Side-chain substitutions in a minibinder against a trypanosomatid DUF306 domain-containing protein

The surface that the binder covers on this DUF306 domain-containing protein from Trypanosomatidae consists of several strands and their neighboring loops. The strands present charged and polar side chains along with a phenylalanine, while one loop supplies a largely nonpolar stretch of valine, threonine and methionine. The binder is a helical miniprotein of 77 residues.

Target sequence: MEMKSLIGKYRVLSVNGRPAPAGVTVEFKPGENSGTIQMHAKVANFMNGQLKLGNRKLSGTLVSTMMLGSDDLMNIENALSQGFMDGMAYTVHDGGKLTLKSNTHTIKLVPA

Starting binder sequence: NNLTPAEKAKLKKLEEMLKDPQVQKIMVGAFKDPEVRQEFEEEIAAARAQGDTAKAEGLQLIYDYFVKNPEFRPLIQ

Predicted starting complex, target first:
């Protein structure tokens, strides 16, 4: 199932080829409703969302704790927030590696 | 207390965001996970230990709004 291949904890490696700071994580768990995924991320802020899975995309609004962080961390938060709002295409690769792609960002993740 | 006007404005904006029903649904879902509750507790403690009062107050406001609020606590636990 598509959802099962997404479930798990990931470390963000890069955004648009720029290496992410250490400790940036994203976790996907099954949502409470059919066809949804609960997301929790630790970047500069805690970010949470309930994402819909459909049309080979993940989409939904993220809620952030709205604290400031370094420019690198804030860029990653913006990439996640805007990407999921617009609809984030996903590709699961060998070894559980994940690529998320929006109109403006490509985010590469590996299993944590 | 020792918060700047800009920091106070951020807390007020944060408090108004928490009143949005969509935000409430998302955060209730997040706080059902005890690991998420523990992460908030740890980060609040760390912010207070570092003297980052604005960060500590912002995280505390979010945590209390859901985890310690009679309206939401039954949904979380």
């Amino acid at each position: 199932m598509e959802m099962k291949s997404l479930i798990g904890k990931y470390r963000v490696l890069s955004v648009n080829g720029r290496p992410a700071p250490a400790g940036v994580t994203v976790e996907f768990k099954p949502g409470e409703n059919s066809g949804t995924i609960q997301m929790h991320a630790k970047v500069a802020n805690f970010m949470n969302g309930q994402l819909k899975l459909g049309n080979r995309k993940l989409s939904g609004t993220l809620v952030s704790t709205m604290m400031l962080g370094s420019d690198d961390l804030m860029n990653i938060e913006n990439a996640l927030s805007q990407g999921f709002m617009d609809g984030m295409a996903y590709t699961v690769h060998d070894g559980g590696k994940l690529t998320l792609k929006s109109n403006t960002h490509t985010i590469k993740l590996v299993p944590a | 207390n020792n918060l700047t006007p800009a920091e106070k404005a951020k807390l007020k904006k944060l408090e108004e965001m928490l009143k949005d029903p969509q935000v409430q649904k998302i955060m209730v879902g997040a706080f059902k996970d005890p690991e998420v509750r523990q992460e908030f507790e740890e980060e609040i403690a760390a912010a207070r230990a570092q003297g980052d009062t604005a960060k500590a107050e912002g995280l505390q406001l979010i945590y209390d709004y859901f985890v310690k609020n009679p309206e939401f606590r039954p949904l979380i636990q």

All structures and effects described here are predictions from a structural model, plausible but untested by experiment. Each mutant is made from the running best, initially the starting design, and compared with it. Substitutions are carried forward only where stated.

The first mutant carries Ile26Thr in helix 2, where the binder's isoleucine rests against target Asn48, Gly49 and Val63. Predicted affinity falls. Threonine reaches the same residues, but it is smaller and more polar, and probably covers this patch less well.

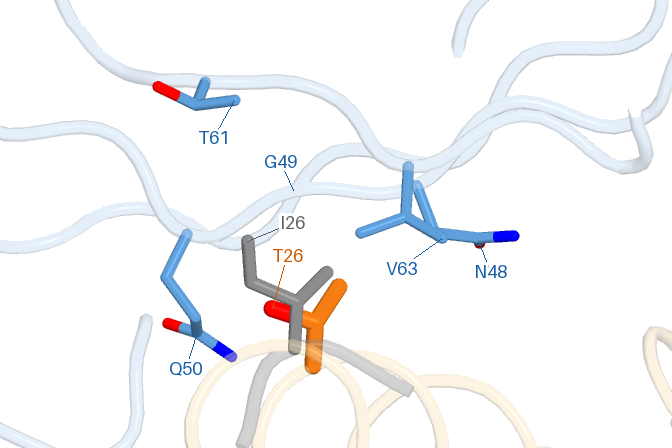
Binder Ile26Thr beside target Asn48, Gly49 and Val63, with the old side chain in gray, the new one in orange and target residues in blue. Each close-up shows one of several predicted models, with close polar atoms joined by dashes; the text goes by what most predictions agree on, which may be fewer bonds.

Ala54Phe + Arg73Ala changes a helix 4 alanine that grazes target Met67 and a loop arginine with no lasting target contact. The pair is predicted to be tolerated, without a clear gain, and is not kept. Binder Phe54 lies against target Met67, while Ala73 stays off the interface. Extra nonpolar contact here does not appear to guarantee a benefit.

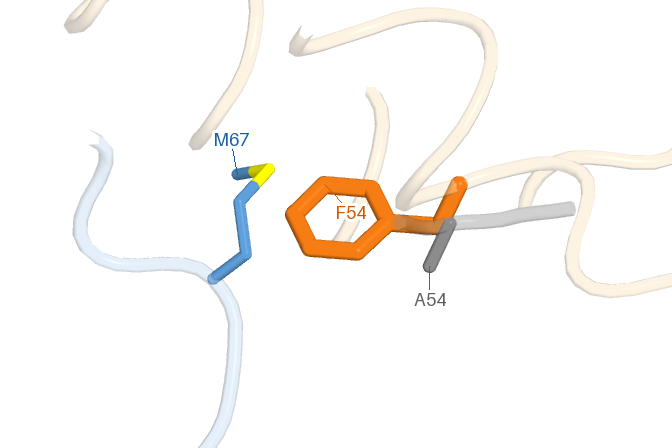
Binder Ala54Phe with target Met67.

In Leu59Glu, a helix 4 leucine that sits on target Thr65 becomes acidic. Predicted affinity is essentially unchanged, and the leucine stays. The glutamate only skims target Phe46 and Thr65. Elsewhere, binder Glu43 gains contact with target Lys42, while binder Met17 and Lys55 lose target Met66 and Met67, respectively. Either these changes offset one another or the leucine contributes little.

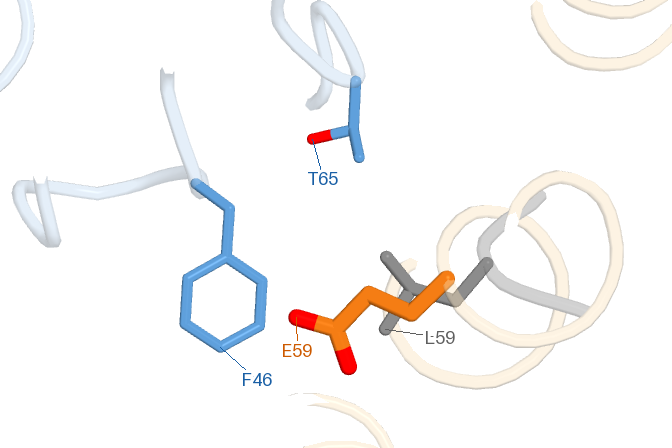
Binder Leu59Glu with target Phe46 and Thr65.

Glu43Ile replaces a helix 3 glutamate that lies against target Phe46. This mutant is predicted to bind more weakly. Isoleucine also meets the ring, so the contacts alone do not explain the loss, though a flexible, acidic side chain may suit the surroundings better.

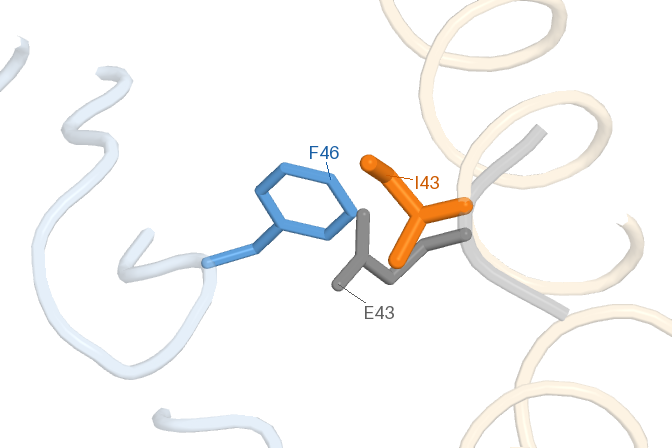
Binder Glu43Ile with target Phe46.

Gly29Ala adds a methyl group in helix 2, where the glycine only brushes target Gln38 and Gln50. Predicted affinity rises, and the mutant becomes the running best. The alanine nestles against target Glu32 and forms a backbone hydrogen bond to target Gln38. Alanine favors a helix more than glycine does, so it may steady this segment as well as fill a small gap.

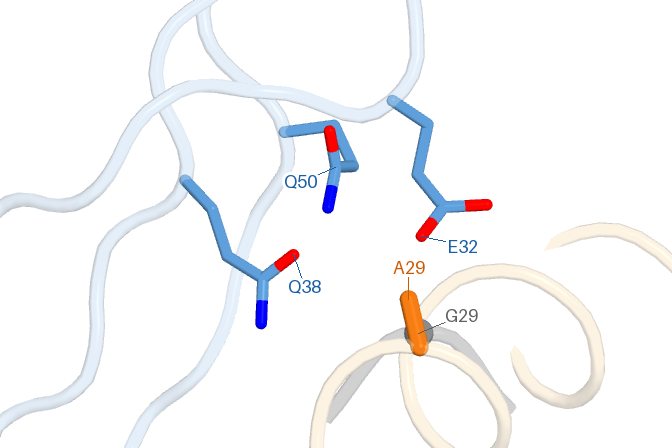
Binder Gly29Ala with target Glu32, Gln38 and Gln50.

In helix 1, Leu14Ile alters a residue that leans on target Met66. The substitution is predicted to stabilize the complex and is carried forward. Isoleucine has the same partner, leaving no obvious explanation in the contacts; its different branching may fit the methionine more closely.

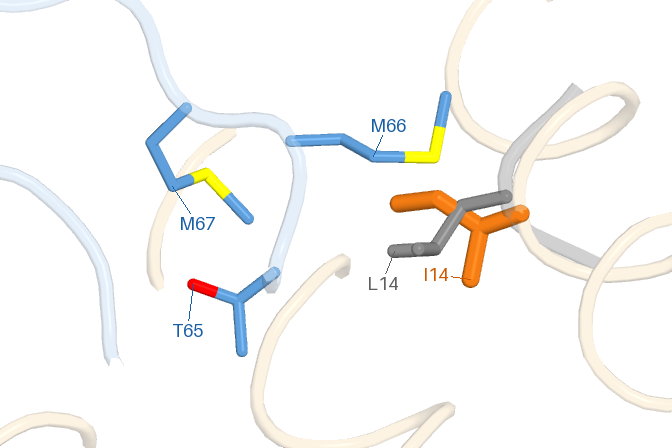
Binder Leu14Ile with target Thr65, Met66 and Met67.

Lys32Tyr exchanges the helix 2 lysine that forms a salt bridge with target Glu32 for an aromatic residue. The mutant is predicted to bind much more weakly. It cannot be placed reliably on the target, so the tyrosine's contacts are unknown. Removal of the charge pair is a plausible cause.

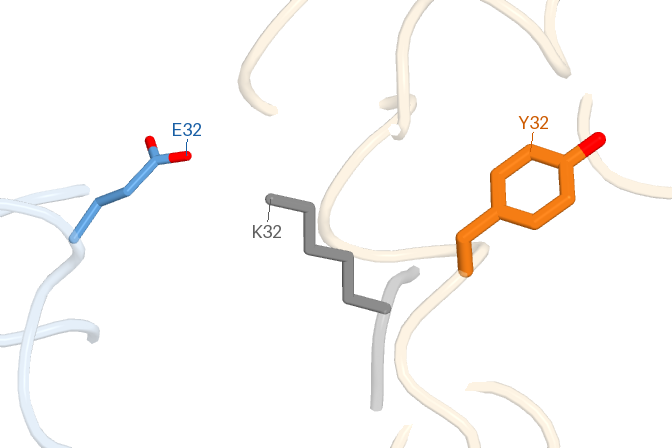
Binder Lys32Tyr with target Glu32.

Lys10Glu reverses the charge of a helix 1 residue in glancing contact with target Met66, Met67 and Leu68. The change is predicted to be damaging. Glutamate grazes only target Met66, and binder Met17 loses its contact with that residue. The shorter, acidic side chain may leave helix 1 less well seated on the loop.

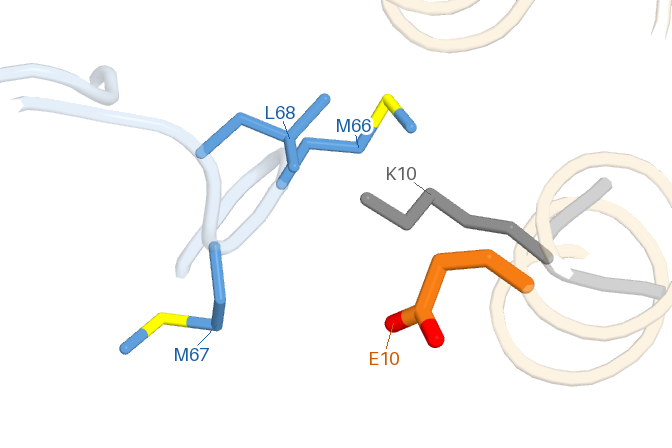
Binder Lys10Glu with target Met66, Met67 and Leu68.

Met17Lys + Ala29Gln alters the helix 1 methionine lying on target Val63 and Met66, together with the alanine that meets target Glu32 and Gln38. Predicted affinity falls. Binder Lys17 still touches target Met66 and hydrogen-bonds to the backbone of target Ser64. Binder Gln29 keeps the backbone bond to target Gln38 and adds side-chain hydrogen bonding and packing there, but binder Lys32 loses its salt bridge. The new polar contacts may not repay the loss of that bridge and of nonpolar packing, although the effects of the two substitutions cannot be separated.

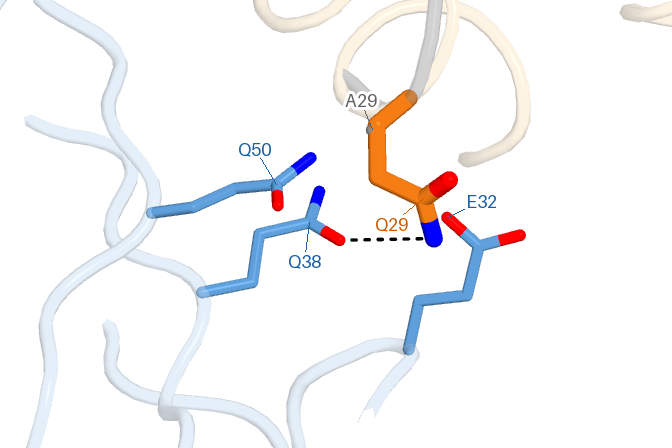
Binder Ala29Gln with target Glu32, Gln38 and Gln50.

Glu39Lys reverses a charge in helix 3, where the glutamate hydrogen-bonds to target His40 and rests on target Phe46. It is predicted to destabilize the complex severely. Lysine retains the phenylalanine contact but not the hydrogen bond. Binder Ala29 and Lys32 gain packing on target Gln50 and Glu32, respectively, while binder Leu59 leaves target Met67. The histidine probably needs a hydrogen-bond acceptor opposite it, which a charged lysine cannot provide.

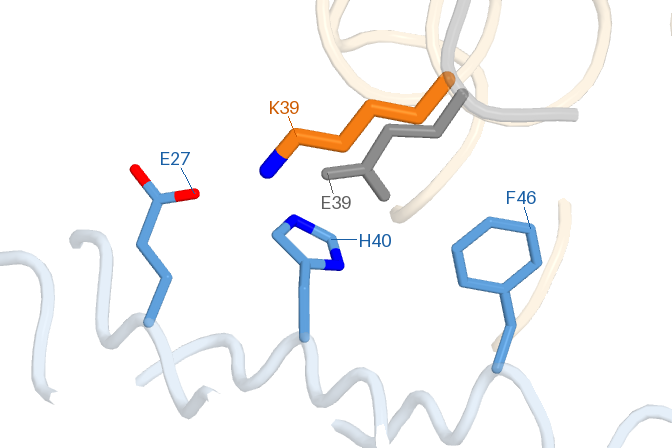
Binder Glu39Lys with target Glu27, His40 and Phe46.

Ile26Gln + Ala29Gln puts amides in place of the isoleucine on target Asn48, Gly49 and Val63 and the alanine beside target Glu32 and Gln38. A steep fall in predicted affinity follows. Binder Gln26 hydrogen-bonds to the backbone of target Thr61 but gives up Asn48, and binder Gln29 keeps only the backbone bond to target Gln38. Target Glu32 now pairs with binder Lys25 instead of Lys32, and binder Leu59 loses target Met67. The result fits a preference for a nonpolar residue at position 26, though either substitution could contribute.

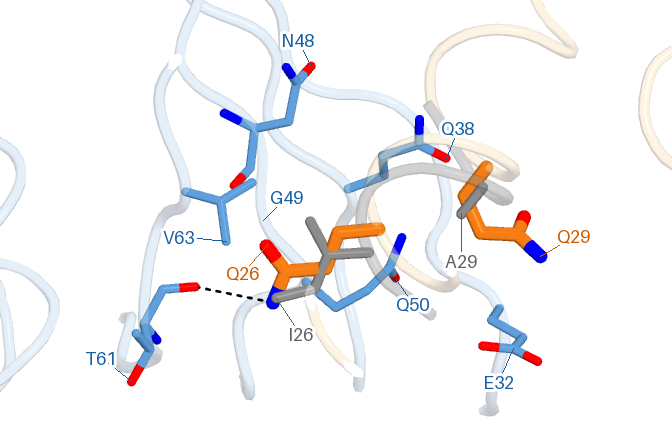
Binder Ile26Gln + Ala29Gln with target Glu32, Gln38, Asn48, Gly49, Thr61 and Val63.

Met27His + Glu39Trp changes the helix 2 methionine covering target Asn48 and Val63 and the glutamate that engages target His40 and Phe46. The combination is predicted to be highly damaging. No dependable arrangement of the complex emerges, so no new contacts can be described. Losing the acceptor for target His40 may again matter, as may tryptophan's bulk or histidine's polarity.

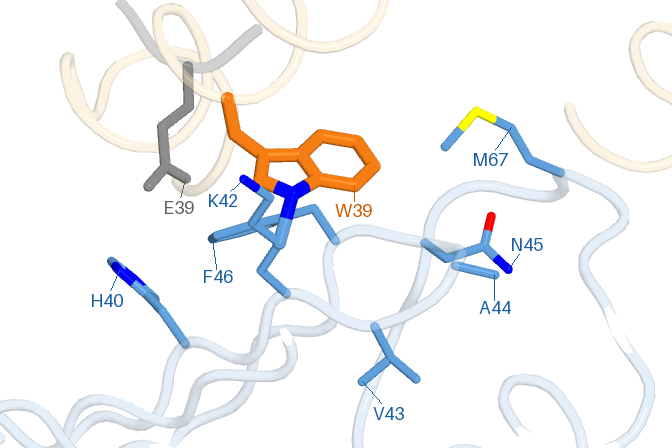
Binder Glu39Trp with target His40, Lys42, Phe46 and Met67.

Glu43Trp replaces a glutamate that, in the running best, both touches target Phe46 and forms a salt bridge with target Lys42. This mutant is predicted to bind far more weakly. Tryptophan spreads over target Lys42, Ala44, Asn45 and Phe46, while binder Leu59 loses target Phe46 and Met67. Taken with Glu43Ile, this suggests that the negative charge is worth more here than added nonpolar surface.

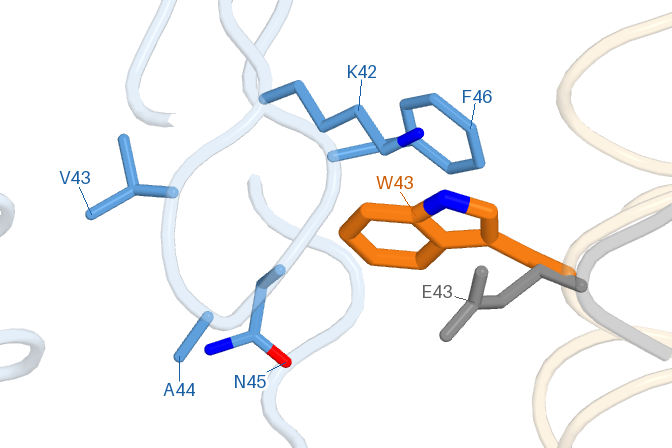
Binder Glu43Trp with target Lys42, Ala44, Asn45 and Phe46.

Ala29Thr + Leu59Val alters the alanine next to target Glu32 and Gln38 and a leucine that now contacts target Phe46, Thr65 and Met67. Together they are predicted to destabilize the complex. The threonine hydrogen-bonds to target Glu32 and Gln50 and presses against Glu32 and Gln38, but lacks alanine's backbone bond. Binder Lys25 gains contact with target Gln50, and the valine has no persistent partner. The cost could lie in the missing backbone bond, valine's shorter reach or both.

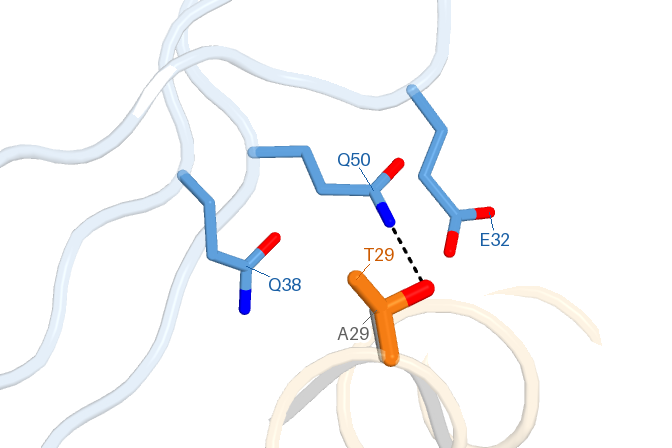
Binder Ala29Thr with target Glu32, Gln38 and Gln50.

Lys32Tyr + Ile62Asn changes the lysine paired with target Glu32 and a helix 4 isoleucine resting on target Thr65. Predicted affinity falls sharply. The binder shifts on the target, with its tyrosine finding no stable partner and its asparagine touching target Thr65 and Met66 and hydrogen-bonding to the latter's backbone. Binder Leu11, Glu43 and Phe66 gain packing, but binder Met17 leaves target Met66, and binder Ala29 parts from target Glu32 and Gln38. Since Lys32Tyr alone carries a large predicted penalty, it may account for this one, leaving the effect of Ile62Asn unresolved.

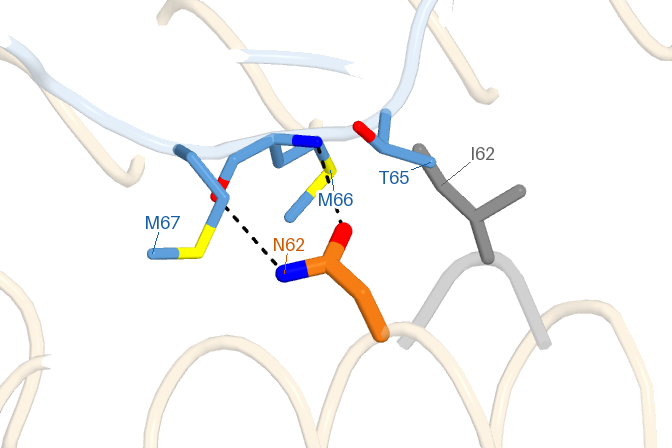
Binder Ile62Asn with target Thr65, Met66 and Met67, the previous binder being superimposed on the new pose.

Ala6Glu + Lys68Asn involves residues in helices 1 and 4, neither of which consistently touches the target. The mutant is predicted to bind about as tightly as the running best and is not adopted. The new side chains also stay clear of the target, which probably explains the neutral result.

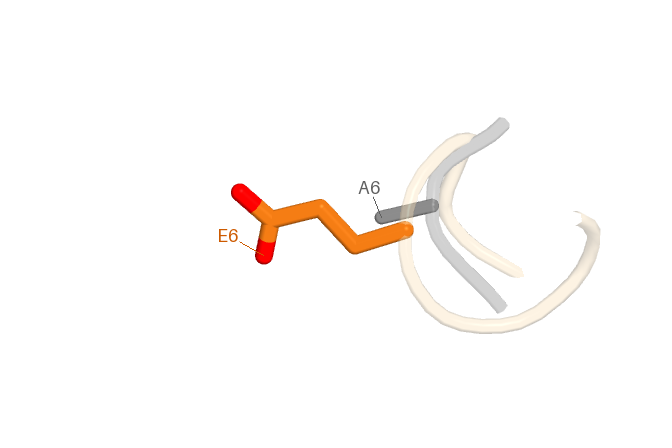
Binder Ala6Glu, with no target residue near enough to be drawn.

Lys10His + Ala54Leu replaces the lysine that skims target Met66, Met67 and Leu68 and an alanine that at this stage has no regular target contact. The pair is predicted to be advantageous, and both substitutions enter the running best. The histidine hydrogen-bonds to the backbone of target Met66 and the leucine lightly touches target Met67, while binder Leu59 loses target Phe46 and Met67. The new hydrogen bond is a plausible source of the gain, but neither substitution is tested alone.

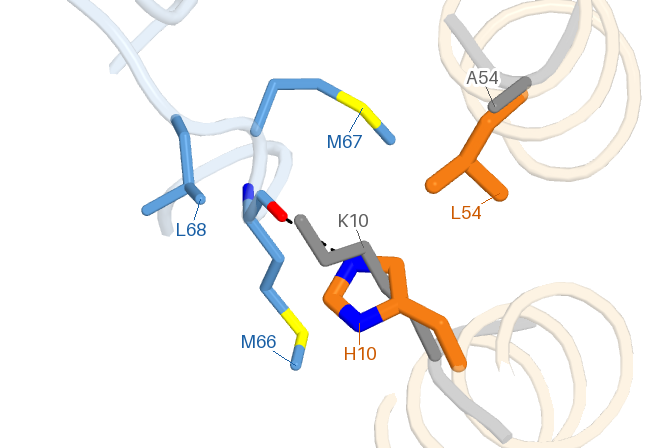
Binder Lys10His + Ala54Leu with target Met66, Met67 and Leu68.

Lys55Asn shortens a helix 4 side chain that lies along target Met67. The mutant is predicted to bind more weakly. Asparagine still meets that methionine and binder Leu59 regains it, so the contacts do not account for the result. Lysine's longer hydrocarbon stem or its charge may matter.

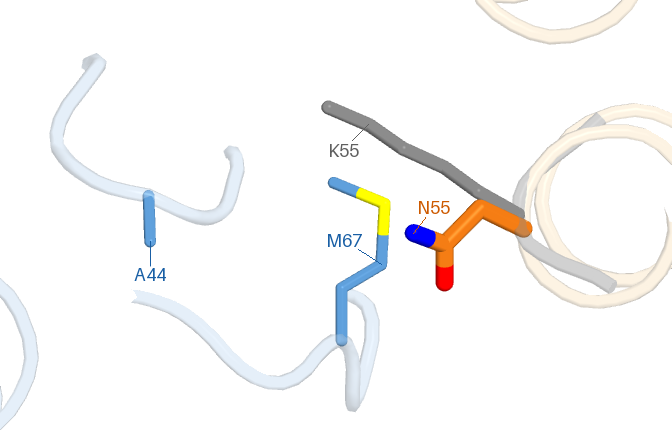
Binder Lys55Asn with target Ala44 and Met67.

The best design overall carries Lys10His + Leu14Ile + Gly29Ala + Ala54Leu. It is predicted to bind much more tightly than the starting design, and its interface is modelled with confidence.

Final binder sequence: NNLTPAEKAHLKKIEEMLKDPQVQKIMVAAFKDPEVRQEFEEEIAAARAQGDTLKAEGLQLIYDYFVKNPEFRPLIQ

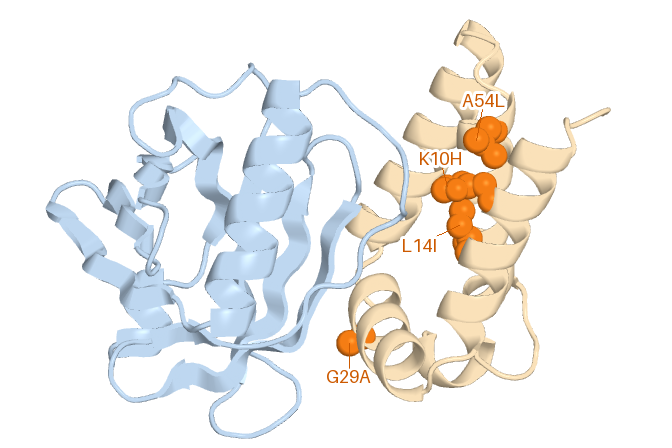
The whole final complex, with the target in pale blue, the binder in pale orange and the side chains that differ from the start as orange spheres.

The predictions favor a binder that combines nonpolar packing with specific charged partners. In the modelled interface, binder Val23, Ile26, Met27 and Ala30 cover the patch formed by target Asn48, Gly49 and Val63, with isoleucine preferred over threonine at position 26. Binder Val36 rests on target His40, Phe40 spans target Phe46 and Thr65, and Leu59 and Ile62 also meet that threonine, although position 59 tolerates glutamate. Along the target's Met66 and Met67, the favored binder residues are Ile14, Met17 and Lys55, together with the jointly introduced His10 and Leu54. Alanine is the best residue tried at binder position 29, apparently because it adds contact while leaving neighboring interactions intact.

Among the charged positions, the predictions favor binder Lys32 opposite target Glu32, Glu39 opposite target His40, and Glu43 beside target Lys42 and Phe46. Binder Asp33 and Glu35 also form modelled salt bridges, with target Lys29 and Lys9 respectively, but are not varied. The predictions argue against replacing binder Lys32 or Glu43 with uncharged aromatic or aliphatic residues, reversing the charge at positions 10 or 39, making position 26 polar and, less certainly, enlarging position 29 beyond alanine. Added contacts seldom raise predicted affinity when they come at the expense of an existing salt bridge or hydrogen bond.